# Tuning a minibinder against a HigA antitoxin

## The sheet and the surface it covers

Our target was an addiction module antidote protein of the HigA family, from Burkholderiales, and our starting point was an 86-residue minibinder. Every structure and binding effect here was computed rather than measured, and could be mistaken.

The target sequence: MTPMHNPPHPGAVLSDWLEGLDGITITAFAAHLGVTRATLSRILNGHASITPDIAIRLEEALGASREMWCGMQMAYDLWIAAQKPRKRIEPLARPATAVKKEDTTGA

The starting binder: SDEELVKEVKKKVKKYGDKVKVEMKGKLLIVDISKKGVNLKQMKKIAEKAKKTVIKAAKKGGYRIKEVDIMIAKSGKMLMMLVKFV

A model of the two together, with the target as the first chain:
């Protein structure tokens, strides 16, 4: 069993992209996205999440899908949450035939 | 290994640009390609070729791909490819 990798905060990916554009300023990019500089700065530093609204704006501006942005954020959030101490939750019992989601096909 | 994939991908995509950067962070492979003297239409074609090359290299390395996205600068001078593995 392989432990999960430490996924990057999507803000770090966005920061790398912005560096590739010959140093476009945070202020200029925030204006382009229609958000405040403070909002964008917190995202770039990993102190705020990429919300679905921001993911949509990023897709329009940059091309990477809202699903990719949100997916990176979810992976990061899940990793962080999994690092915290947690109370075990017992699974609920289900009848054996209640769900037909088993992958029993050999193909 | 991740290091072997990064080296292989960098080698295979070097022909697509003047500057190429490849790194792996967790289960995310990041490929940056910059090229002078191309427009957006030309960079879109480069991106399609690079995507096929990267996917082939990753699968050969034993990686299972979940998602691939590509961002292309409006100028057409650079792209960033994001490859998320299972």

In the model, the binder laid a four-stranded sheet across the target's helices and neighbouring loops. Its Met71, Met78 and Met80 gathered around the target's Trp17, while its Leu28 and Leu82 met the target's Met72 and Met68, respectively. Its Glu67 and Asp69 hydrogen-bonded to the target's Ser65.

Each mutant was compared with its parent, the best design up to that point. All substitutions were in the binder.

## Across the face of the sheet

We began with M78V, on strand 4, where the methionine lay against the target's Trp17, Gly20 and Leu21. This mutant was predicted to bind less avidly than the parent. It had no reliable placement on the target, perhaps because a short, branched valine could not span that patch.

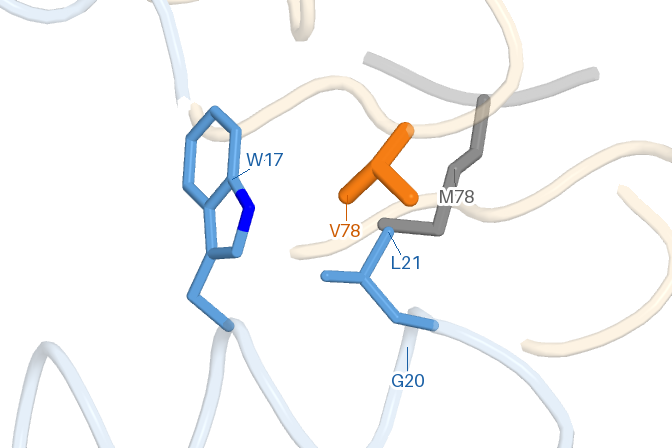
M78V near the target's Trp17, Gly20 and Leu21, with the old side chain in gray, the new one in orange and target residues in blue. Dashes in these pictures mark polar contacts in a single prediction; a bond that most other predictions lack is treated as absent in the text.

K25F replaced a strand 1 lysine that rested on the target's Pro8. The computed result was a looser binder, with no settled orientation. Aromatic rings often stack well on proline, but this site may have preferred a flexible, charged side chain.

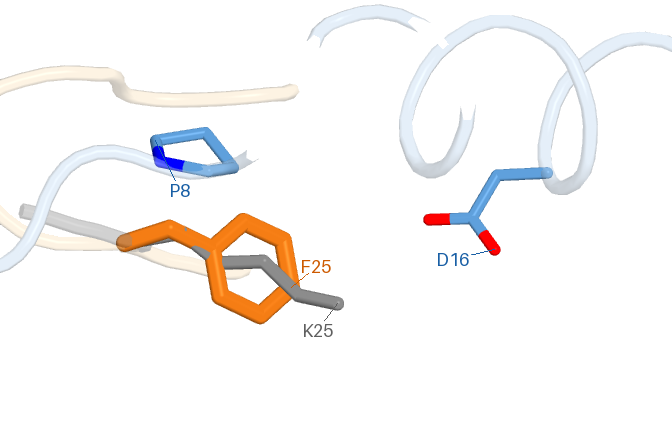
K25F laid onto the parent's pose, with the target's Pro8 and Asp16.

Next came E23K/L28I. The binder's Glu23 sat near the target's like-charged Asp16, and its Leu28 touched the target's Met72. Predicted binding went down, and the docking was uncertain. Reversing the charge should have relieved a repulsion, but its effect could not be separated from that of reshaping the leucine.

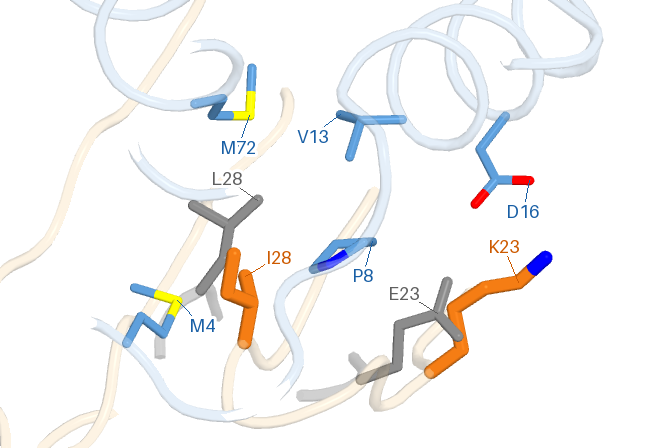
E23K/L28I with the target's Met4, Pro8, Val13, Asp16 and Met72.

E23K/E67A paired the same reversal with removal of the glutamate that bonded to the target's Ser65 and leaned on its Met68. When it came to this pair, modelled binding got worse. No dependable complex emerged. Alanine could not make that hydrogen bond, although the lysine might also have been responsible.

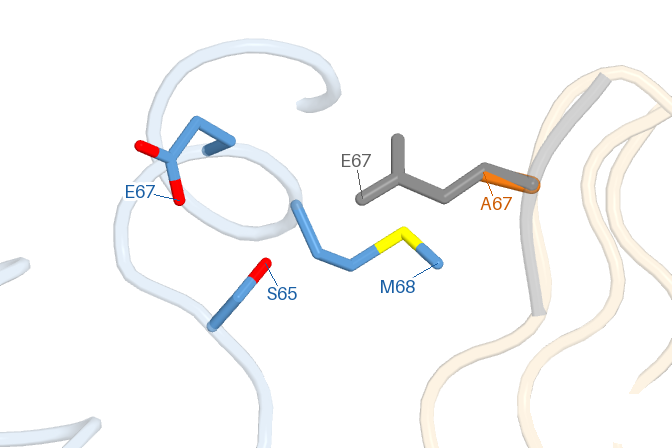
E67A laid onto the parent's pose, with the target's Ser65, Glu67 and Met68.

## Around the target's Met68 and Trp17

L82Q changed the strand 4 leucine that contacted the target's Val13 and Met68. The mutant was expected to be a weaker binder than the parent, and its position was unresolved. A polar amide was probably a poor partner for those greasy side chains.

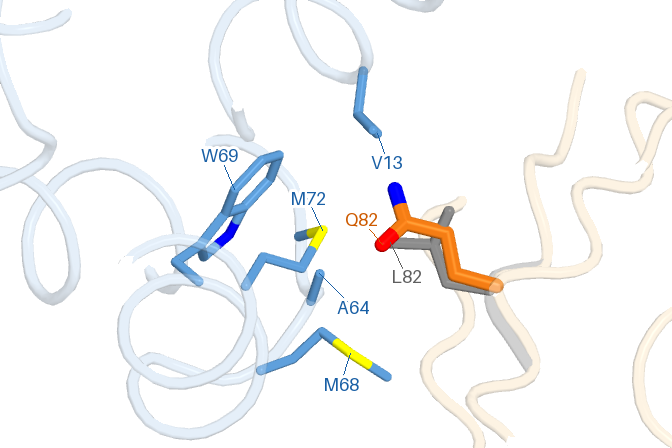
L82Q laid onto the parent's pose, with the target's Val13, Ala64, Met68, Trp69 and Met72.

With D69N we turned to strand 3, where the aspartate touched the target's Ala64 and Met68 and bonded to both the backbone and side chain of its Ser65. The mutant was predicted to bind less avidly. The model could not place it securely. Asparagine keeps the shape but trades an acceptor for a donor and loses the charge, which may have spoiled those bonds.

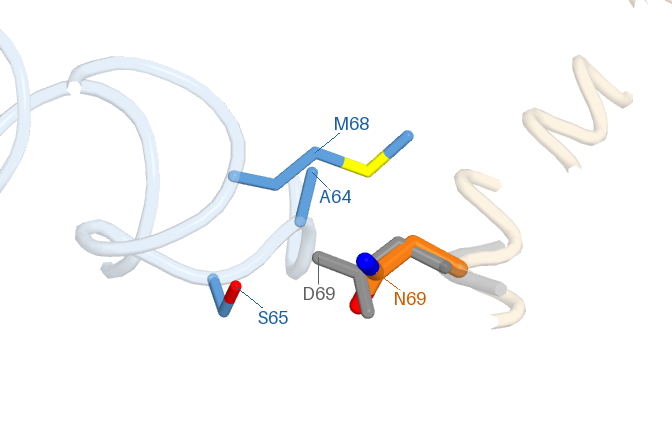
D69N with the target's Ala64, Ser65 and Met68.

A73M enlarged a loop alanine that only grazed the target's Trp17 and Leu21. The prediction was a looser complex, of uncertain geometry. There may have been little room for a longer side chain.

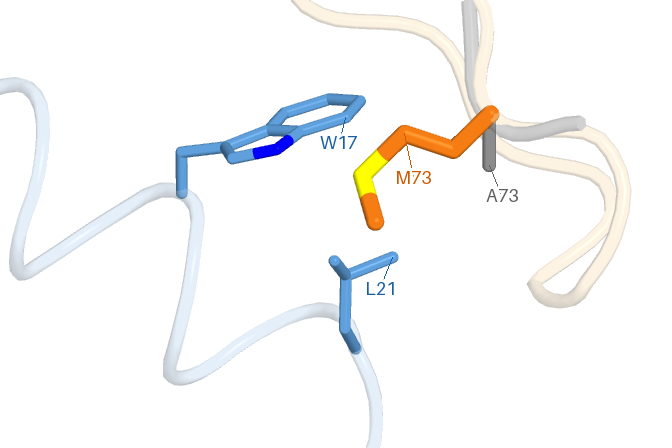
A73M laid onto the parent's pose, with the target's Trp17 and Leu21.

L82Y returned to the leucine facing the target's Val13 and Met68. Computed binding fell, and no convincing arrangement was found. Taken with the glutamine, this suggested a site suited to a wholly nonpolar side chain of moderate size.

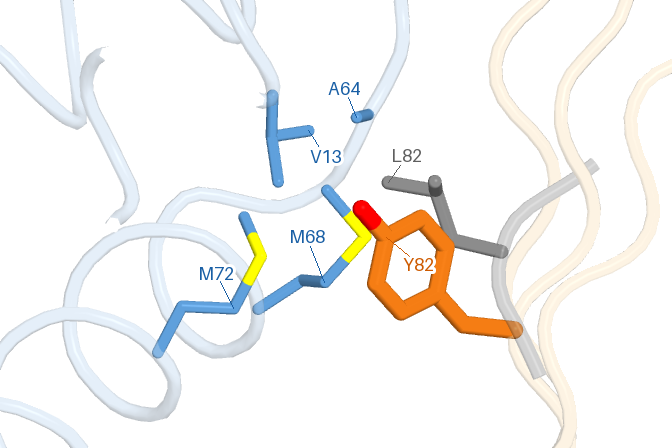
L82Y with the target's Val13, Ala64, Met68 and Met72.

E67Y/M71I altered both the glutamate bonded to the target's Ser65 and the methionine nestled among its Trp17, Leu62, Ala64 and Trp69. For this pair, predicted binding worsened, and the binder found no clear seat. Losing either the carboxylate or methionine's flexible reach could have been the cause.

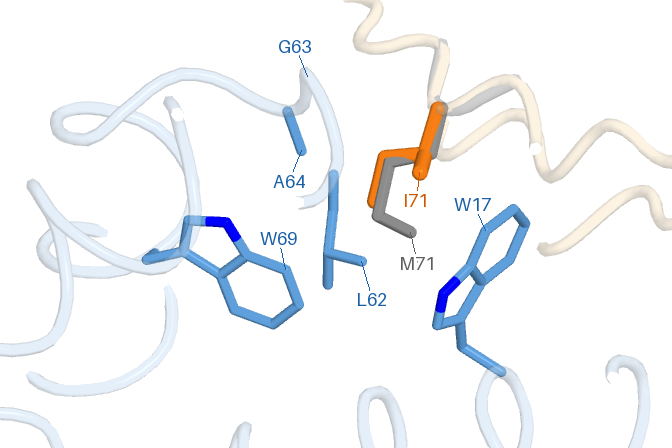
M71I laid onto the parent's pose, with the target's Trp17, Leu62, Gly63, Ala64 and Trp69.

L28A trimmed the strand 2 leucine lying on the target's Met72. This was modelled as a weaker binder, without a trustworthy pose. Alanine presumably left that methionine less well covered.

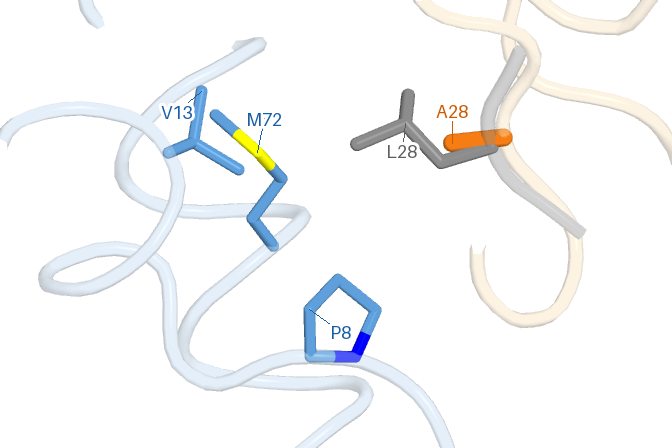
L28A laid onto the parent's pose, with the target's Pro8, Val13 and Met72.

## The margins of the interface

I30V/I70L changed isoleucines that just brushed the target's Val13 and Gly63, respectively. The mutant was expected to bind less avidly, and its docking was ambiguous. Such faint contacts did not explain the result.

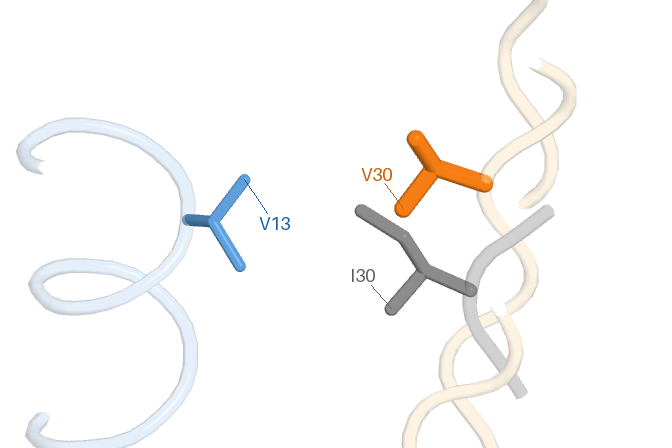
I30V with the target's Val13.

D32T replaced a strand 2 aspartate that had no consistent contact with the target. The computed verdict was a far tighter binder, and this mutant became the parent. Threonine made no lasting contact either, so the interface offered no explanation. It suits β-strands much better than aspartate does, and may have steadied the sheet.

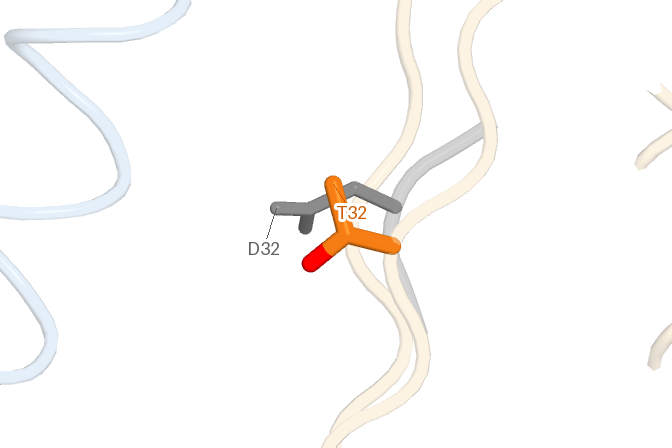
D32T, with no target residue close enough to be drawn.

On that background, V86Q changed the binder's last residue, which also lacked a regular partner on the target. Predicted binding went up, and we carried the substitution forward. The glutamine gained no stable contact, leaving the cause unclear, though a polar residue is generally comfortable at a chain's end.

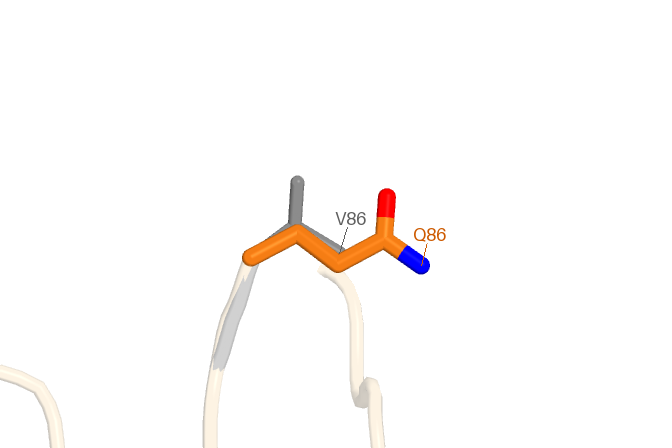
V86Q, with no target residue close enough to be drawn.

K25I revisited the lysine on the target's Pro8. Here, modelled binding got far worse. Isoleucine touched the target's Pro7 as well as Pro8, and the binder's Lys21 gained a salt bridge to the target's Asp16, but the binder's Leu82 lost the target's Val13. The sheet may have shifted, trading central packing for peripheral contacts. As with phenylalanine, a hydrophobic residue seemed a poor substitute for this lysine.

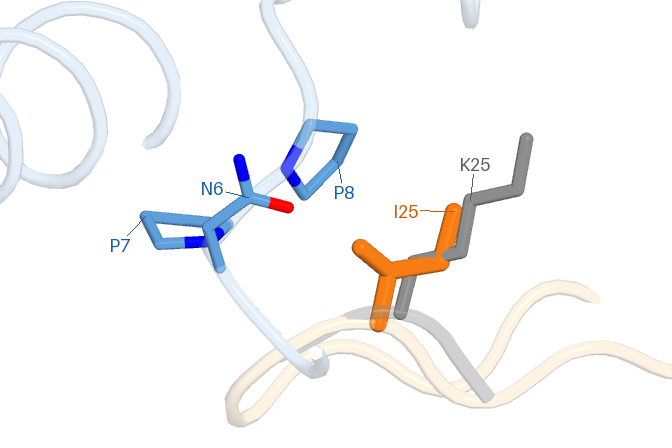
K25I with the target's Asn6, Pro7 and Pro8.

## Strand 4 and its surroundings

M78A shortened the methionine covering the target's Trp17, Gly20 and Leu21. The mutant was predicted to be a far weaker binder than the parent. Alanine scarcely reached Trp17 and Gly20 and lost Leu21, although the binder's Ala73 now settled against that tryptophan. Like valine, it was apparently too short.

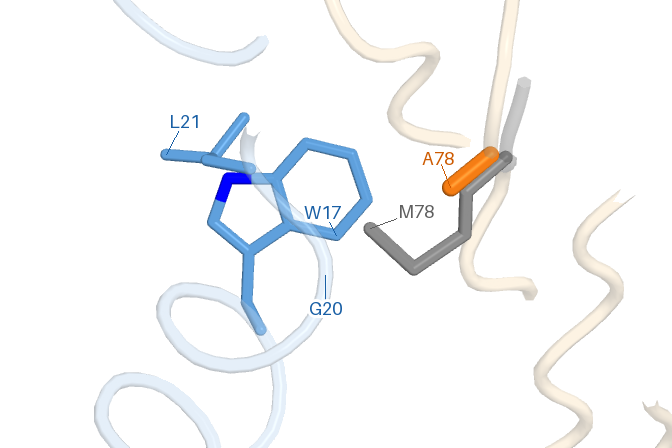
M78A with the target's Trp17, Gly20 and Leu21.

In L79M/K84M, the original leucine skimmed the target's Trp17, and the lysine lay on its Met68. The mutant was predicted to bind more avidly, and it became the parent. The binder's Met79 still only skimmed Trp17, but its Met84 reached the target's Met72 as well as Met68. That broader nonpolar contact was a plausible cause, though neither substitution was tested alone. The computed gain came even though the binder's Glu67 now sat near the target's own Glu67.

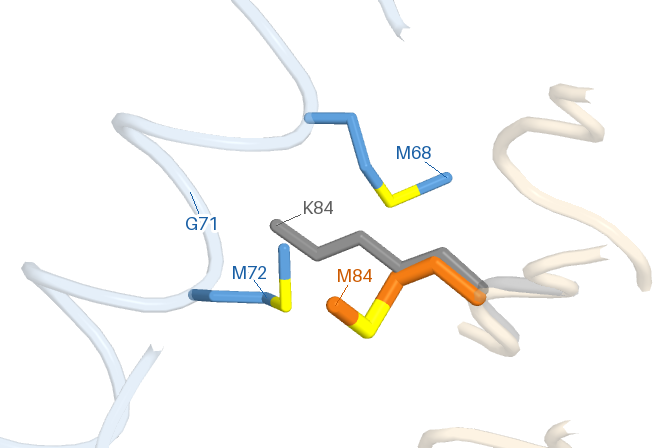
K84M with the target's Met68, Gly71 and Met72.

A73V/M79I put branched side chains at two positions in light contact with the target's Trp17, the alanine also grazing its Leu21. Computed binding dropped sharply, and no credible pose remained. Crowding at position 73 would agree with the earlier methionine mutant, but the isoleucine could have contributed too.

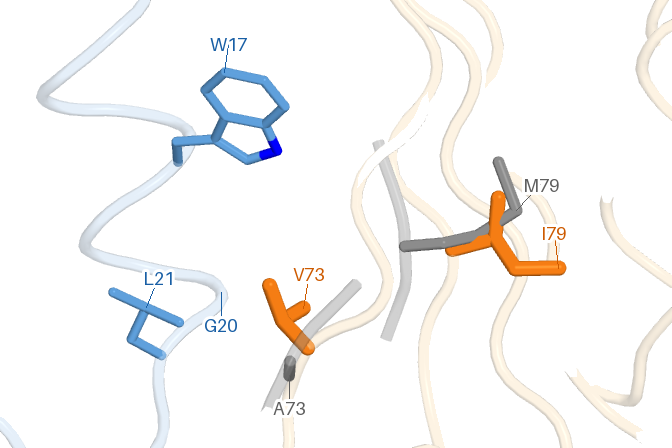
A73V/M79I with the target's Trp17, Gly20 and Leu21.

S75D placed a charge on a loop serine that had no persistent target contact. With this substitution, predicted binding became much worse, and the placement was unreliable. No lost contact accounted for it. Repulsion from the target's nearby Asp22 was one possibility, and a disturbed loop another.

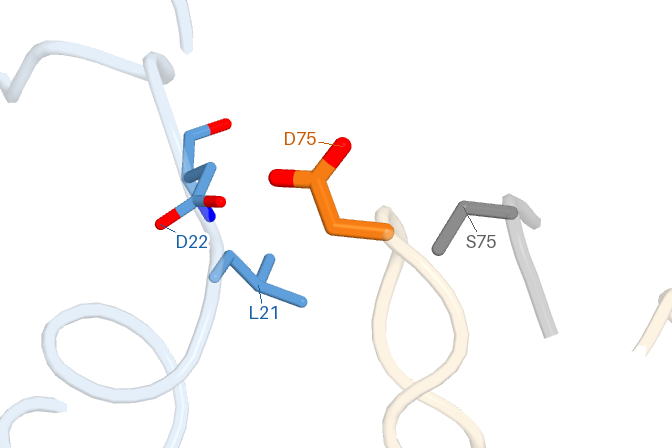
S75D laid onto the parent's pose, with the target's Leu21 and Asp22.

E67F replaced the binder's glutamate that bonded to the target's Ser65, touched its Met68 and sat near its like-charged Glu67. The mutant was expected to be a far weaker binder. The ring lay against the target's Glu67 and Met68, and the binder's Ala73 pressed onto the target's Trp17, but the bond to Ser65 was gone. That bond probably mattered more than the repulsion, consistent with the paired mutants carrying alanine or tyrosine here.

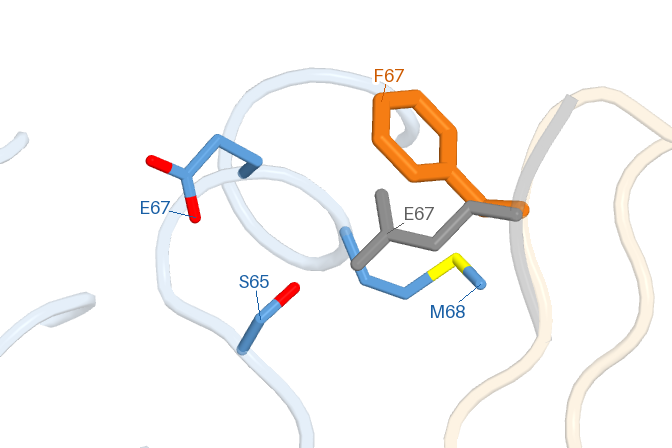
E67F with the target's Ser65, Glu67 and Met68.

## What this surface asks of a binder

The best design carried D32T/L79M/K84M/V86Q. It was predicted to bind far better than the starting design, through a confidently modelled interface.

The final sequence: SDEELVKEVKKKVKKYGDKVKVEMKGKLLIVTISKKGVNLKQMKKIAEKAKKTVIKAAKKGGYRIKEVDIMIAKSGKMMMMLVMFQ

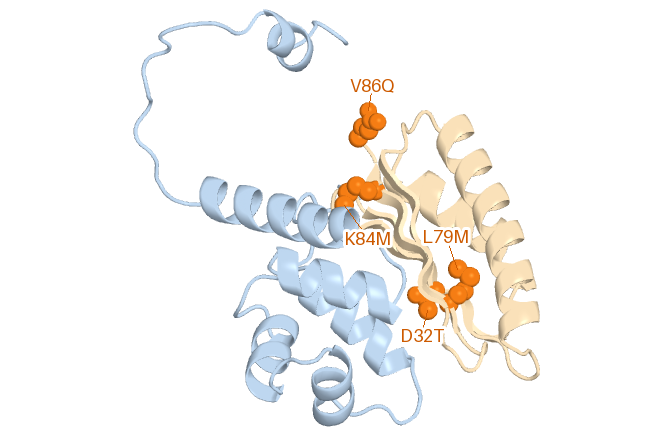
The final complex, with the target in pale blue, the binder in pale orange and side chains that differ from the start as orange spheres.

The predictions favored a sheet presenting long, flexible, nonpolar side chains. The binder's Met71, Met78 and Met80 surrounded the target's Trp17, with the clearest evidence for length at position 78. Its Leu28, Leu82 and Met84 covered the patch formed by the target's Val13, Met68 and Met72. Beside this core, the models preferred the binder's Glu67 and Asp69 as acidic partners for the target's Ser65, and its Lys25 over the target's Pro8. Away from the contacts, they favored threonine at binder position 32 and glutamine at 86.

In the binder, the predictions argued against shortening Met78 or Leu28, putting glutamine or tyrosine at 82, enlarging Ala73, making 25 hydrophobic or placing aspartate at 75. They also discouraged giving up either carboxylate beside the target's Ser65, even to remove an apparent charge clash.